# Designing an antibody Fv against a methyltransferase DNA-binding domain

The target was a Gammaproteobacteria protein containing a methylated-DNA-[protein]-cysteine S-methyltransferase DNA-binding domain.

Target sequence: MDIEKETLIYTVIAGIPAGKVASYGQVATLAGFPQNSRLVGRLLKIMPSDSVIPWHRVVNSQGKIAFPVGSNKYQEQRQKLLFEGVLFKNDKVNMRECRWQ

Starting Fv, numbered sequentially along each chain: VH: EVQLVESGGGVVQPGGSLRLSCAVSGFTSILPLDHWVRQAPGKGLDWVSLILSYVNKTYYADSVKGRFTISRDSSKNSLYLQMNSLRTEDTALYYCAKGDLNGRNPRRLGLEIWGQGTMVTVSS VL: DIQMTQSPSSLSASVGDRVTITCRASQSIGSSLNWYQQKPGKAPKLLIYVASKLQSGVPSRFSGSGSGTDFTLTISSLQPEDFATYYCQQVKSSPITFGPGTKVDIK

Co-folded model of the target and the binder:
């Protein structure tokens, strides 16, 4: 694992404000690695369980949560976003209002 | 202004243990990227360890793996290095150092802020 | 592990000279290289990051270039305060490694 990419990607994610979301591609681009959006997803999957970074603020480019609808992880992410004031229309985040930057 | 102050150095015998501390003052970053770097007397810089504290990911030089543990206590705004099974080749001035994590220009693991160092001497 | 070498190990120069220090990585690190200056009794100071970007507060006489395996730090007109030891550092992969240093002395 490339320590530079890993460190920078986690750093970008940690900076996403409450009430905002970023796509996997946006995180990769802000970290300086626009070709590495899949790495963002993998790093979130393998991060330690005691991590406090706001993983829930990362969604896909359409504003959808990547976990299956009805899964425990889907519900956890949705509830964390709702608590922070993120707006949904059905299963999609309102990206016009809630996209970071 | 951010300042780093190391402490906990001293003289120990081979096989001994020490715990180094690095107190951070002046500014608290939400994205702490913390390093330990050492320098043996008259020698070059030798990277020891890194913690990305938000995800609790740690990285170590091969020469210290299994013997040294980096940790951070956010409630005390302090970085630690627990050093066990010390060897004479661990003798060095130990610095803590931080990179710029303000998010505007998030490149790099460049070490912008350094402490004064704390001396560890391992001798019989 | 990525080994870093520096050349020369030391040099003597006069104020006003152009000084060139090289750093080589044992495998490609892209542009993931930093340069530091260290004066005796002091902590290192970051000069250059991402191979070529000047850290805030560093004089413009310092510059960096290179990518891949070969990198150069240049001081265009050496000043009295520039006599120090210079280290490169790769940050591409763990373990992070420094070069052995280049000492720049007054002639």

All structures and binding outcomes here were computed predictions, with no experiments behind them.

## CDR-H3 and the CDR1 loops

With the first candidate, VH p.Arg107Gln, predicted binding ended up about as good as before. Arg107 had no stable target contact, and glutamine only grazed target Leu8. New contacts elsewhere, including VH Leu101 against target Thr11, brought no clear benefit, so the starting design remained the parent sequence.

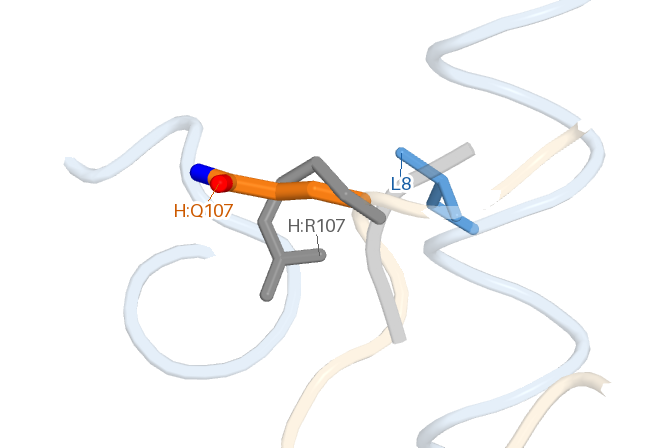
VH p.Arg107Gln near target Leu8, with the old side chain in gray, the new one in orange and target residues in blue. Throughout, dashed lines are the polar contacts of just the one model drawn; only those that persist from model to model count as bonds in the text.

When VL p.Ser32Asp was assessed, it was predicted to bind less strongly than the parent sequence. Ser32 had hydrogen-bonded to target Glu4. The candidate could not be placed reliably, but a carboxylate facing another carboxylate would probably be repelled.

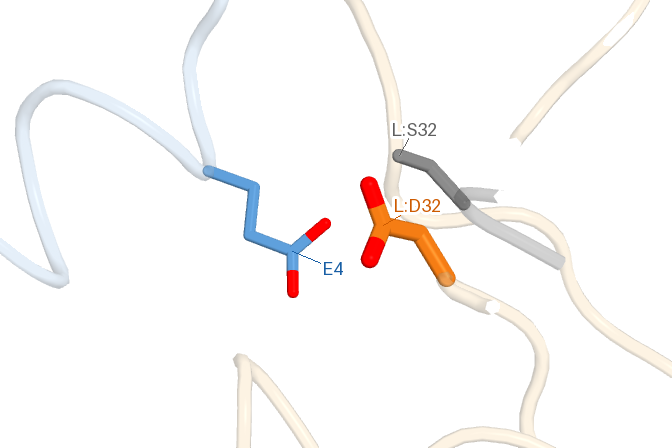
VL p.Ser32Asp beside target Glu4.

For VH p.Leu31Pro, predicted affinity stayed roughly level. Leucine had only brushed target Ala14, while proline packed against it. That closer fit apparently added little, and leucine was retained.

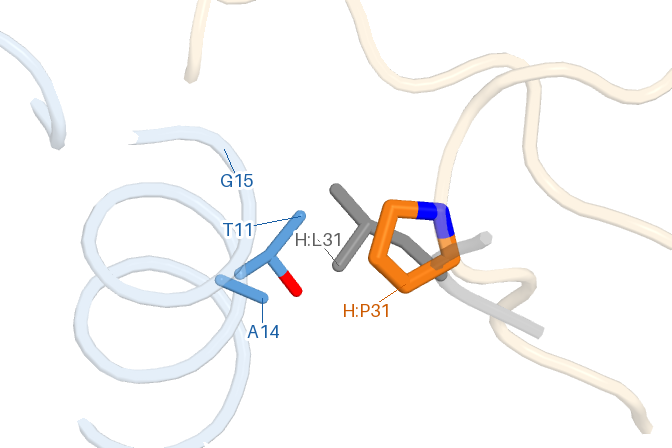
VH p.Leu31Pro with target Thr11, Ala14 and Gly15.

## Around target Thr7 and Tyr10

There was reason to expect weaker binding from VH p.Val55Arg. Valine, in CDR-H2, had nestled against target Tyr10, Ser51 and Ile53. The model found no dependable pose with arginine, whose long, charged side chain probably suited this largely nonpolar spot poorly.

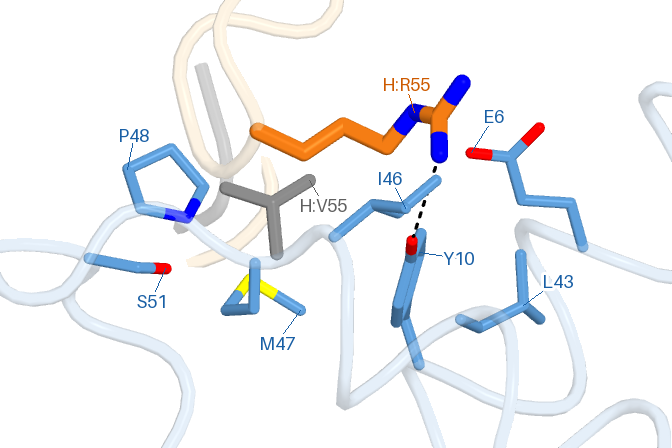
VH p.Val55Arg among target residues including Tyr10, Met47 and Ser51.

Owing to the pair VH p.Leu33Tyr and VH p.Leu52Gly, the modelled complex weakened greatly. Both leucines had rested on target Thr7, and Leu52 also on Tyr10. No trustworthy pose emerged. Tyrosine may have crowded the target helix, or glycine may have left a cavity, but the effects could not be separated.

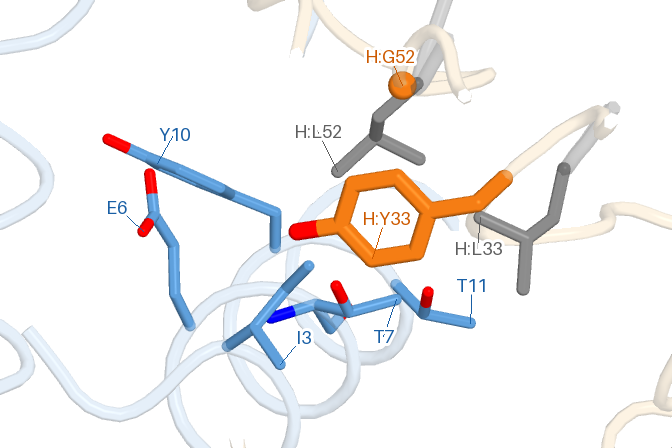
VH p.Leu33Tyr and p.Leu52Gly, overlaid on the earlier design's pose, near target Thr7 and Tyr10.

## CDR-L3 and CDR-H2

As for VL p.Lys92Phe with VL p.Ser94Met, predicted binding ended up worse. Lys92 had formed a salt bridge with target Asp2 and a backbone hydrogen bond with Ile3, which Ser94 also touched. The candidate's placement was uncertain. Phenylalanine could not supply that salt bridge, though methionine might have shared the blame.

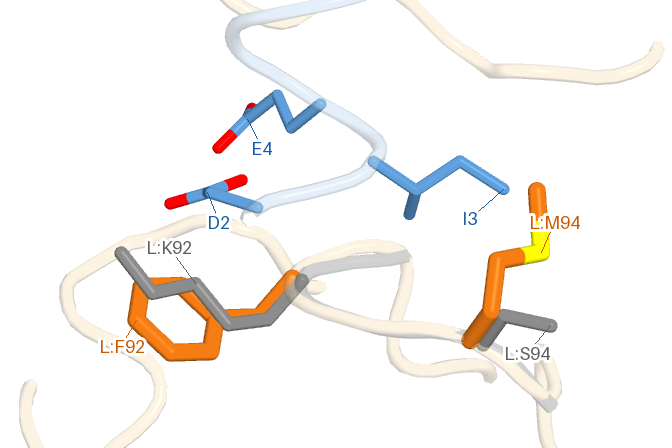
VL p.Lys92Phe and p.Ser94Met, overlaid on the earlier design's pose, with target Asp2, Ile3 and Glu4.

On assessment, VH p.Asn56Gly was predicted to bind about as strongly as the parent sequence. Asparagine had touched and hydrogen-bonded to target Asp50, whereas glycine made no lasting contact. The bond seemed to be worth little, perhaps because water competes well for loop side chains. Asn56 stayed.

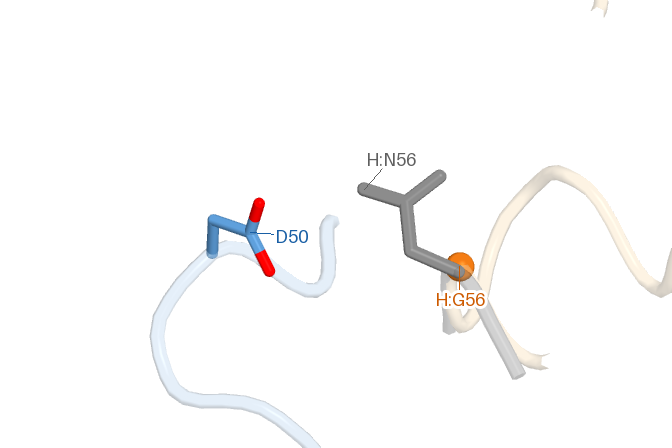
VH p.Asn56Gly beside target Asp50.

For VL p.Val91Asn, predicted affinity fell. Valine had only skimmed target Ile3 and Glu4, and asparagine gave no reliable pose. Such faint contacts did not explain the drop.

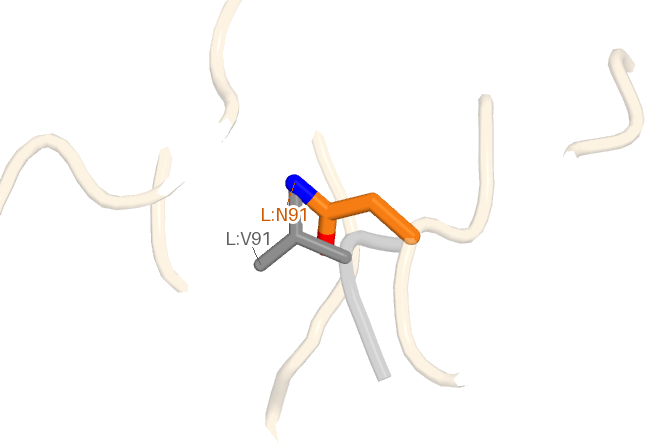
VL p.Val91Asn, with no target residue close enough to be drawn.

The model gave reason to expect stronger binding from VL p.Val91Gly. Glycine itself hardly reached target Glu4. Elsewhere, VH Leu31 gained packing on target Ile53 and VH Asn56 on Pro48, while VL Lys92 stopped packing against Asp2. Removing the side chain may have let the Fv settle differently, in a way neither valine nor asparagine allowed. This candidate became the parent sequence.

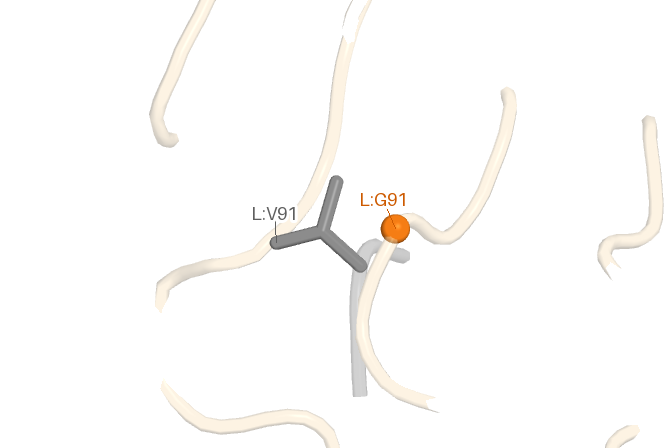
VL p.Val91Gly, with no target residue near enough to appear.

With VH p.Tyr54Gly and VH p.Val55Ile together, the predicted complex weakened sharply. Gly54 kept the hydrogen bond to target Ser51 and made a backbone bond with Val52, but lost the ring's packing on Tyr10 and Ile53. Ile55 touched Tyr10 alone, where valine in this parent sequence had also reached Met47. VL Lys92 gained a salt bridge to target Glu4, but CDR-L3 lost backbone bonds to Met1 and Ile3. Lost nonpolar packing was a plausible cause, though neither mutation was isolated.

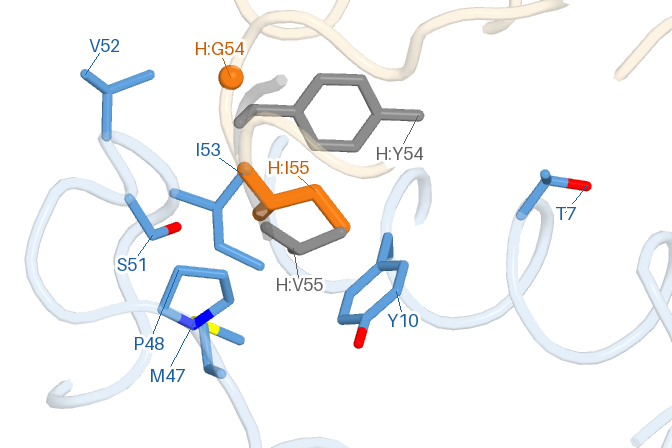
VH p.Tyr54Gly and p.Val55Ile with target residues including Tyr10, Met47, Ser51 and Ile53.

As for VH p.Leu52Met with VL p.Ser93Tyr, predicted binding came out better. Leu52 had been touching only target Thr7; flexible methionine reached Tyr10 too, although VH Tyr54 lost its own contact there. Tyr93 packed on target Asp2, where serine had merely brushed the N-terminus. VL Lys92 also regained its packing on Asp2 and formed a salt bridge with Glu4. Both mutations entered the parent sequence, their separate contributions unresolved by this comparison.

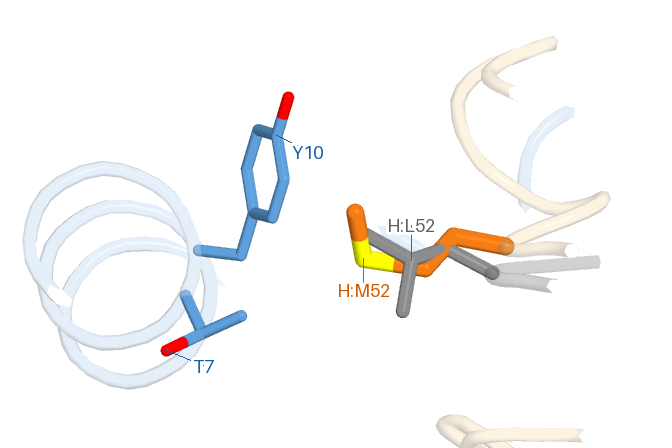
VH p.Leu52Met with target Thr7 and Tyr10.

## The target's acidic N-terminus

When VL p.Ser32Lys was evaluated, it was predicted to bind far less strongly than the parent sequence. Lysine replaced serine's hydrogen bond to target Glu4 with packing and a salt bridge. However, VH Arg108 lost those same interactions with Glu4, and VL Lys92 lost its packing on Asp2. New contacts with target Met1, Leu8 and Thr11 did not compensate. Lysine seemed to displace an existing partner of the glutamate. Since aspartate had also fared poorly, the position appeared to prefer a small, neutral side chain.

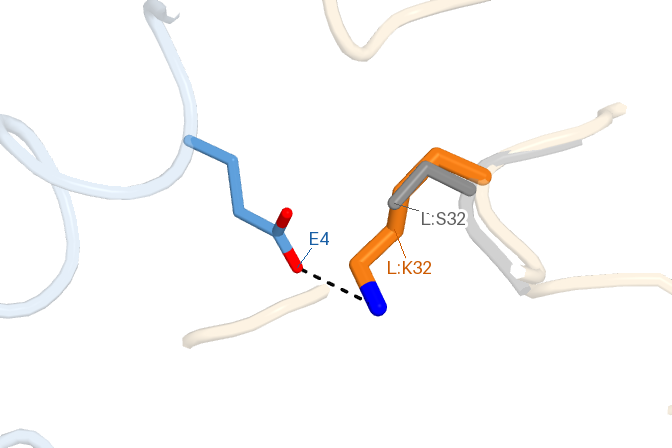
VL p.Ser32Lys beside target Glu4.

For VL p.Ser32Lys combined with VL p.Tyr93His, predicted affinity fell steeply. Ser32 had bonded to target Glu4 and Tyr93 had lain against Asp2, but the candidate yielded no credible pose. Lys32 alone had already been very costly, so histidine's effect could not be judged, beyond its failure to rescue the design.

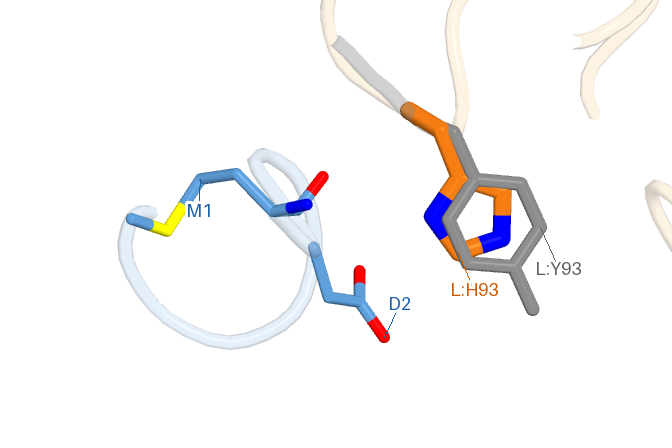
VL p.Tyr93His near target Met1 and Asp2.

## The first helix and its flanking loops

There were grounds to expect that VH p.Pro106Tyr would strengthen binding. Proline had made no consistent target contact, whereas tyrosine both packed against and hydrogen-bonded to target Thr7. A ring bearing a hydroxyl is a natural match for threonine, which offers both a methyl group and a hydroxyl. VH Leu31 also gained contact with target Val52, and VH Asn56 bonded to the backbone of Ile46. The mutation joined the parent sequence.

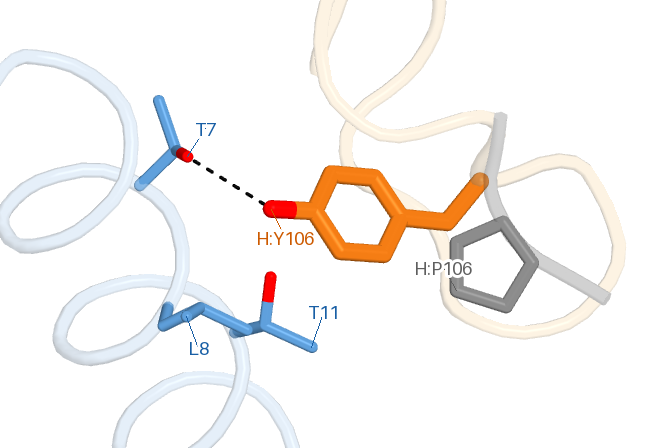
VH p.Pro106Tyr with target Thr7, Leu8 and Thr11.

Owing to VH p.Val55Leu, the modelled complex became much weaker. Leucine kept valine's contact with target Tyr10 but lost Met47. VH Met52 also came away from Tyr10, and the recent contacts with target Val52 and Ile46 disappeared. Arginine, isoleucine and leucine are all larger than valine, and all appeared in poorer candidates, suggesting a tight size limit, although isoleucine was never tested alone.

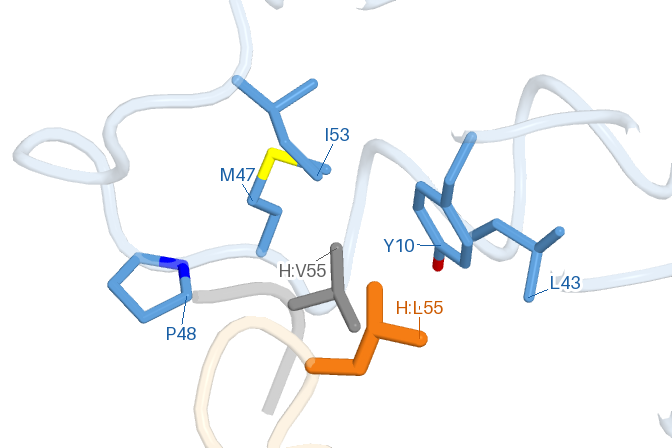
VH p.Val55Leu among target Tyr10, Leu43, Met47, Pro48 and Ile53.

As for the reversion VL p.Tyr93Ser, predicted binding ended up far worse. Packing on target Asp2 gave way to glancing contacts with Met1, Asp2 and Ile3. VH Asn56 and Lys57 also lost hold of target Ile46, and VH Arg108 of Leu8. This single mutation showed that Tyr93 mattered in this parent sequence, perhaps by steadying the whole Fv's orientation, so tyrosine stayed.

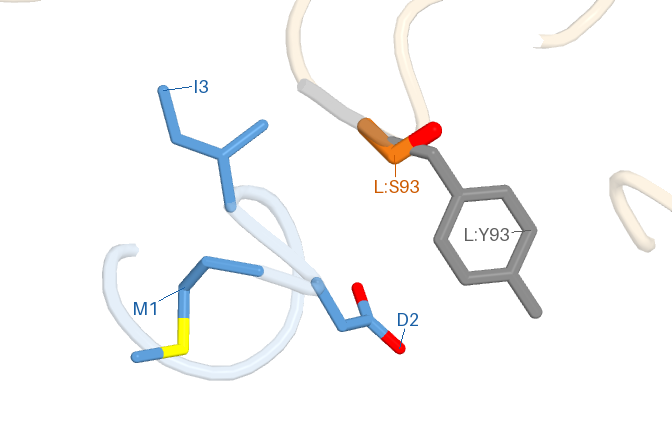
VL p.Tyr93Ser with target Met1, Asp2 and Ile3.

## The interface as a whole

The best design carried VH p.Leu52Met, VH p.Pro106Tyr, VL p.Val91Gly and VL p.Ser93Tyr. It was predicted to bind far better than the start, with a confidently modelled interface.

Final sequence: VH: EVQLVESGGGVVQPGGSLRLSCAVSGFTSILPLDHWVRQAPGKGLDWVSLIMSYVNKTYYADSVKGRFTISRDSSKNSLYLQMNSLRTEDTALYYCAKGDLNGRNYRRLGLEIWGQGTMVTVSS VL: DIQMTQSPSSLSASVGDRVTITCRASQSIGSSLNWYQQKPGKAPKLLIYVASKLQSGVPSRFSGSGSGTDFTLTISSLQPEDFATYYCQQGKYSPITFGPGTKVDIK

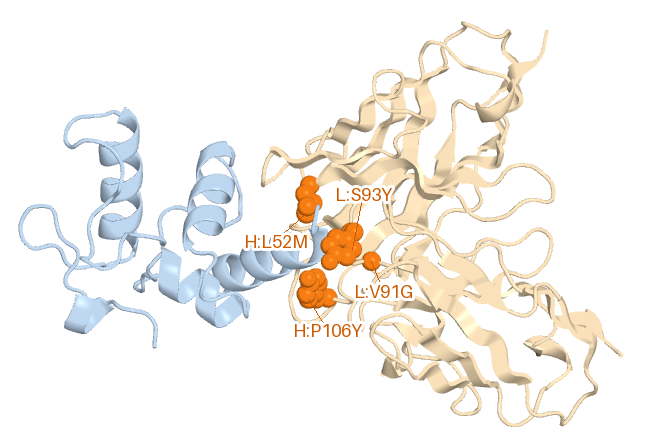
The final complex, with the target in pale blue, the binder in pale orange and side chains that differ from the start as orange spheres.

At the target's acidic N-terminus, the predictions favored a specific arrangement of partners: VL Lys92 pairing with Asp2 and Glu4, VH Arg108 with Glu4, and a small, neutral VL Ser32 donating a hydrogen bond to Glu4. VH Lys57 and Tyr59 met target Glu6, though neither was varied. In CDR-L3, the preference was for an aromatic ring at VL 93 against target Asp2 and for glycine at VL 91.

Along the helix and the neighboring loop, the predictions favored close packing: VH Tyr106 on target Thr7, VH Met52 across Thr7 and Tyr10, compact VH Val55 against Tyr10 and Met47, and VH Tyr54 on Ile53. VH 31, 56 and 107 each tolerated the one substitution tried in the starting design.

The predictions argued against either charge at VL 32, enlarging VH 55 and asparagine at VL 91. They also disfavored glycine at VH 52 or 54 and replacing VL Lys92, though these were tested only alongside other mutations. A new contact was no guarantee of progress, as even a salt bridge could come at the expense of interactions already in place.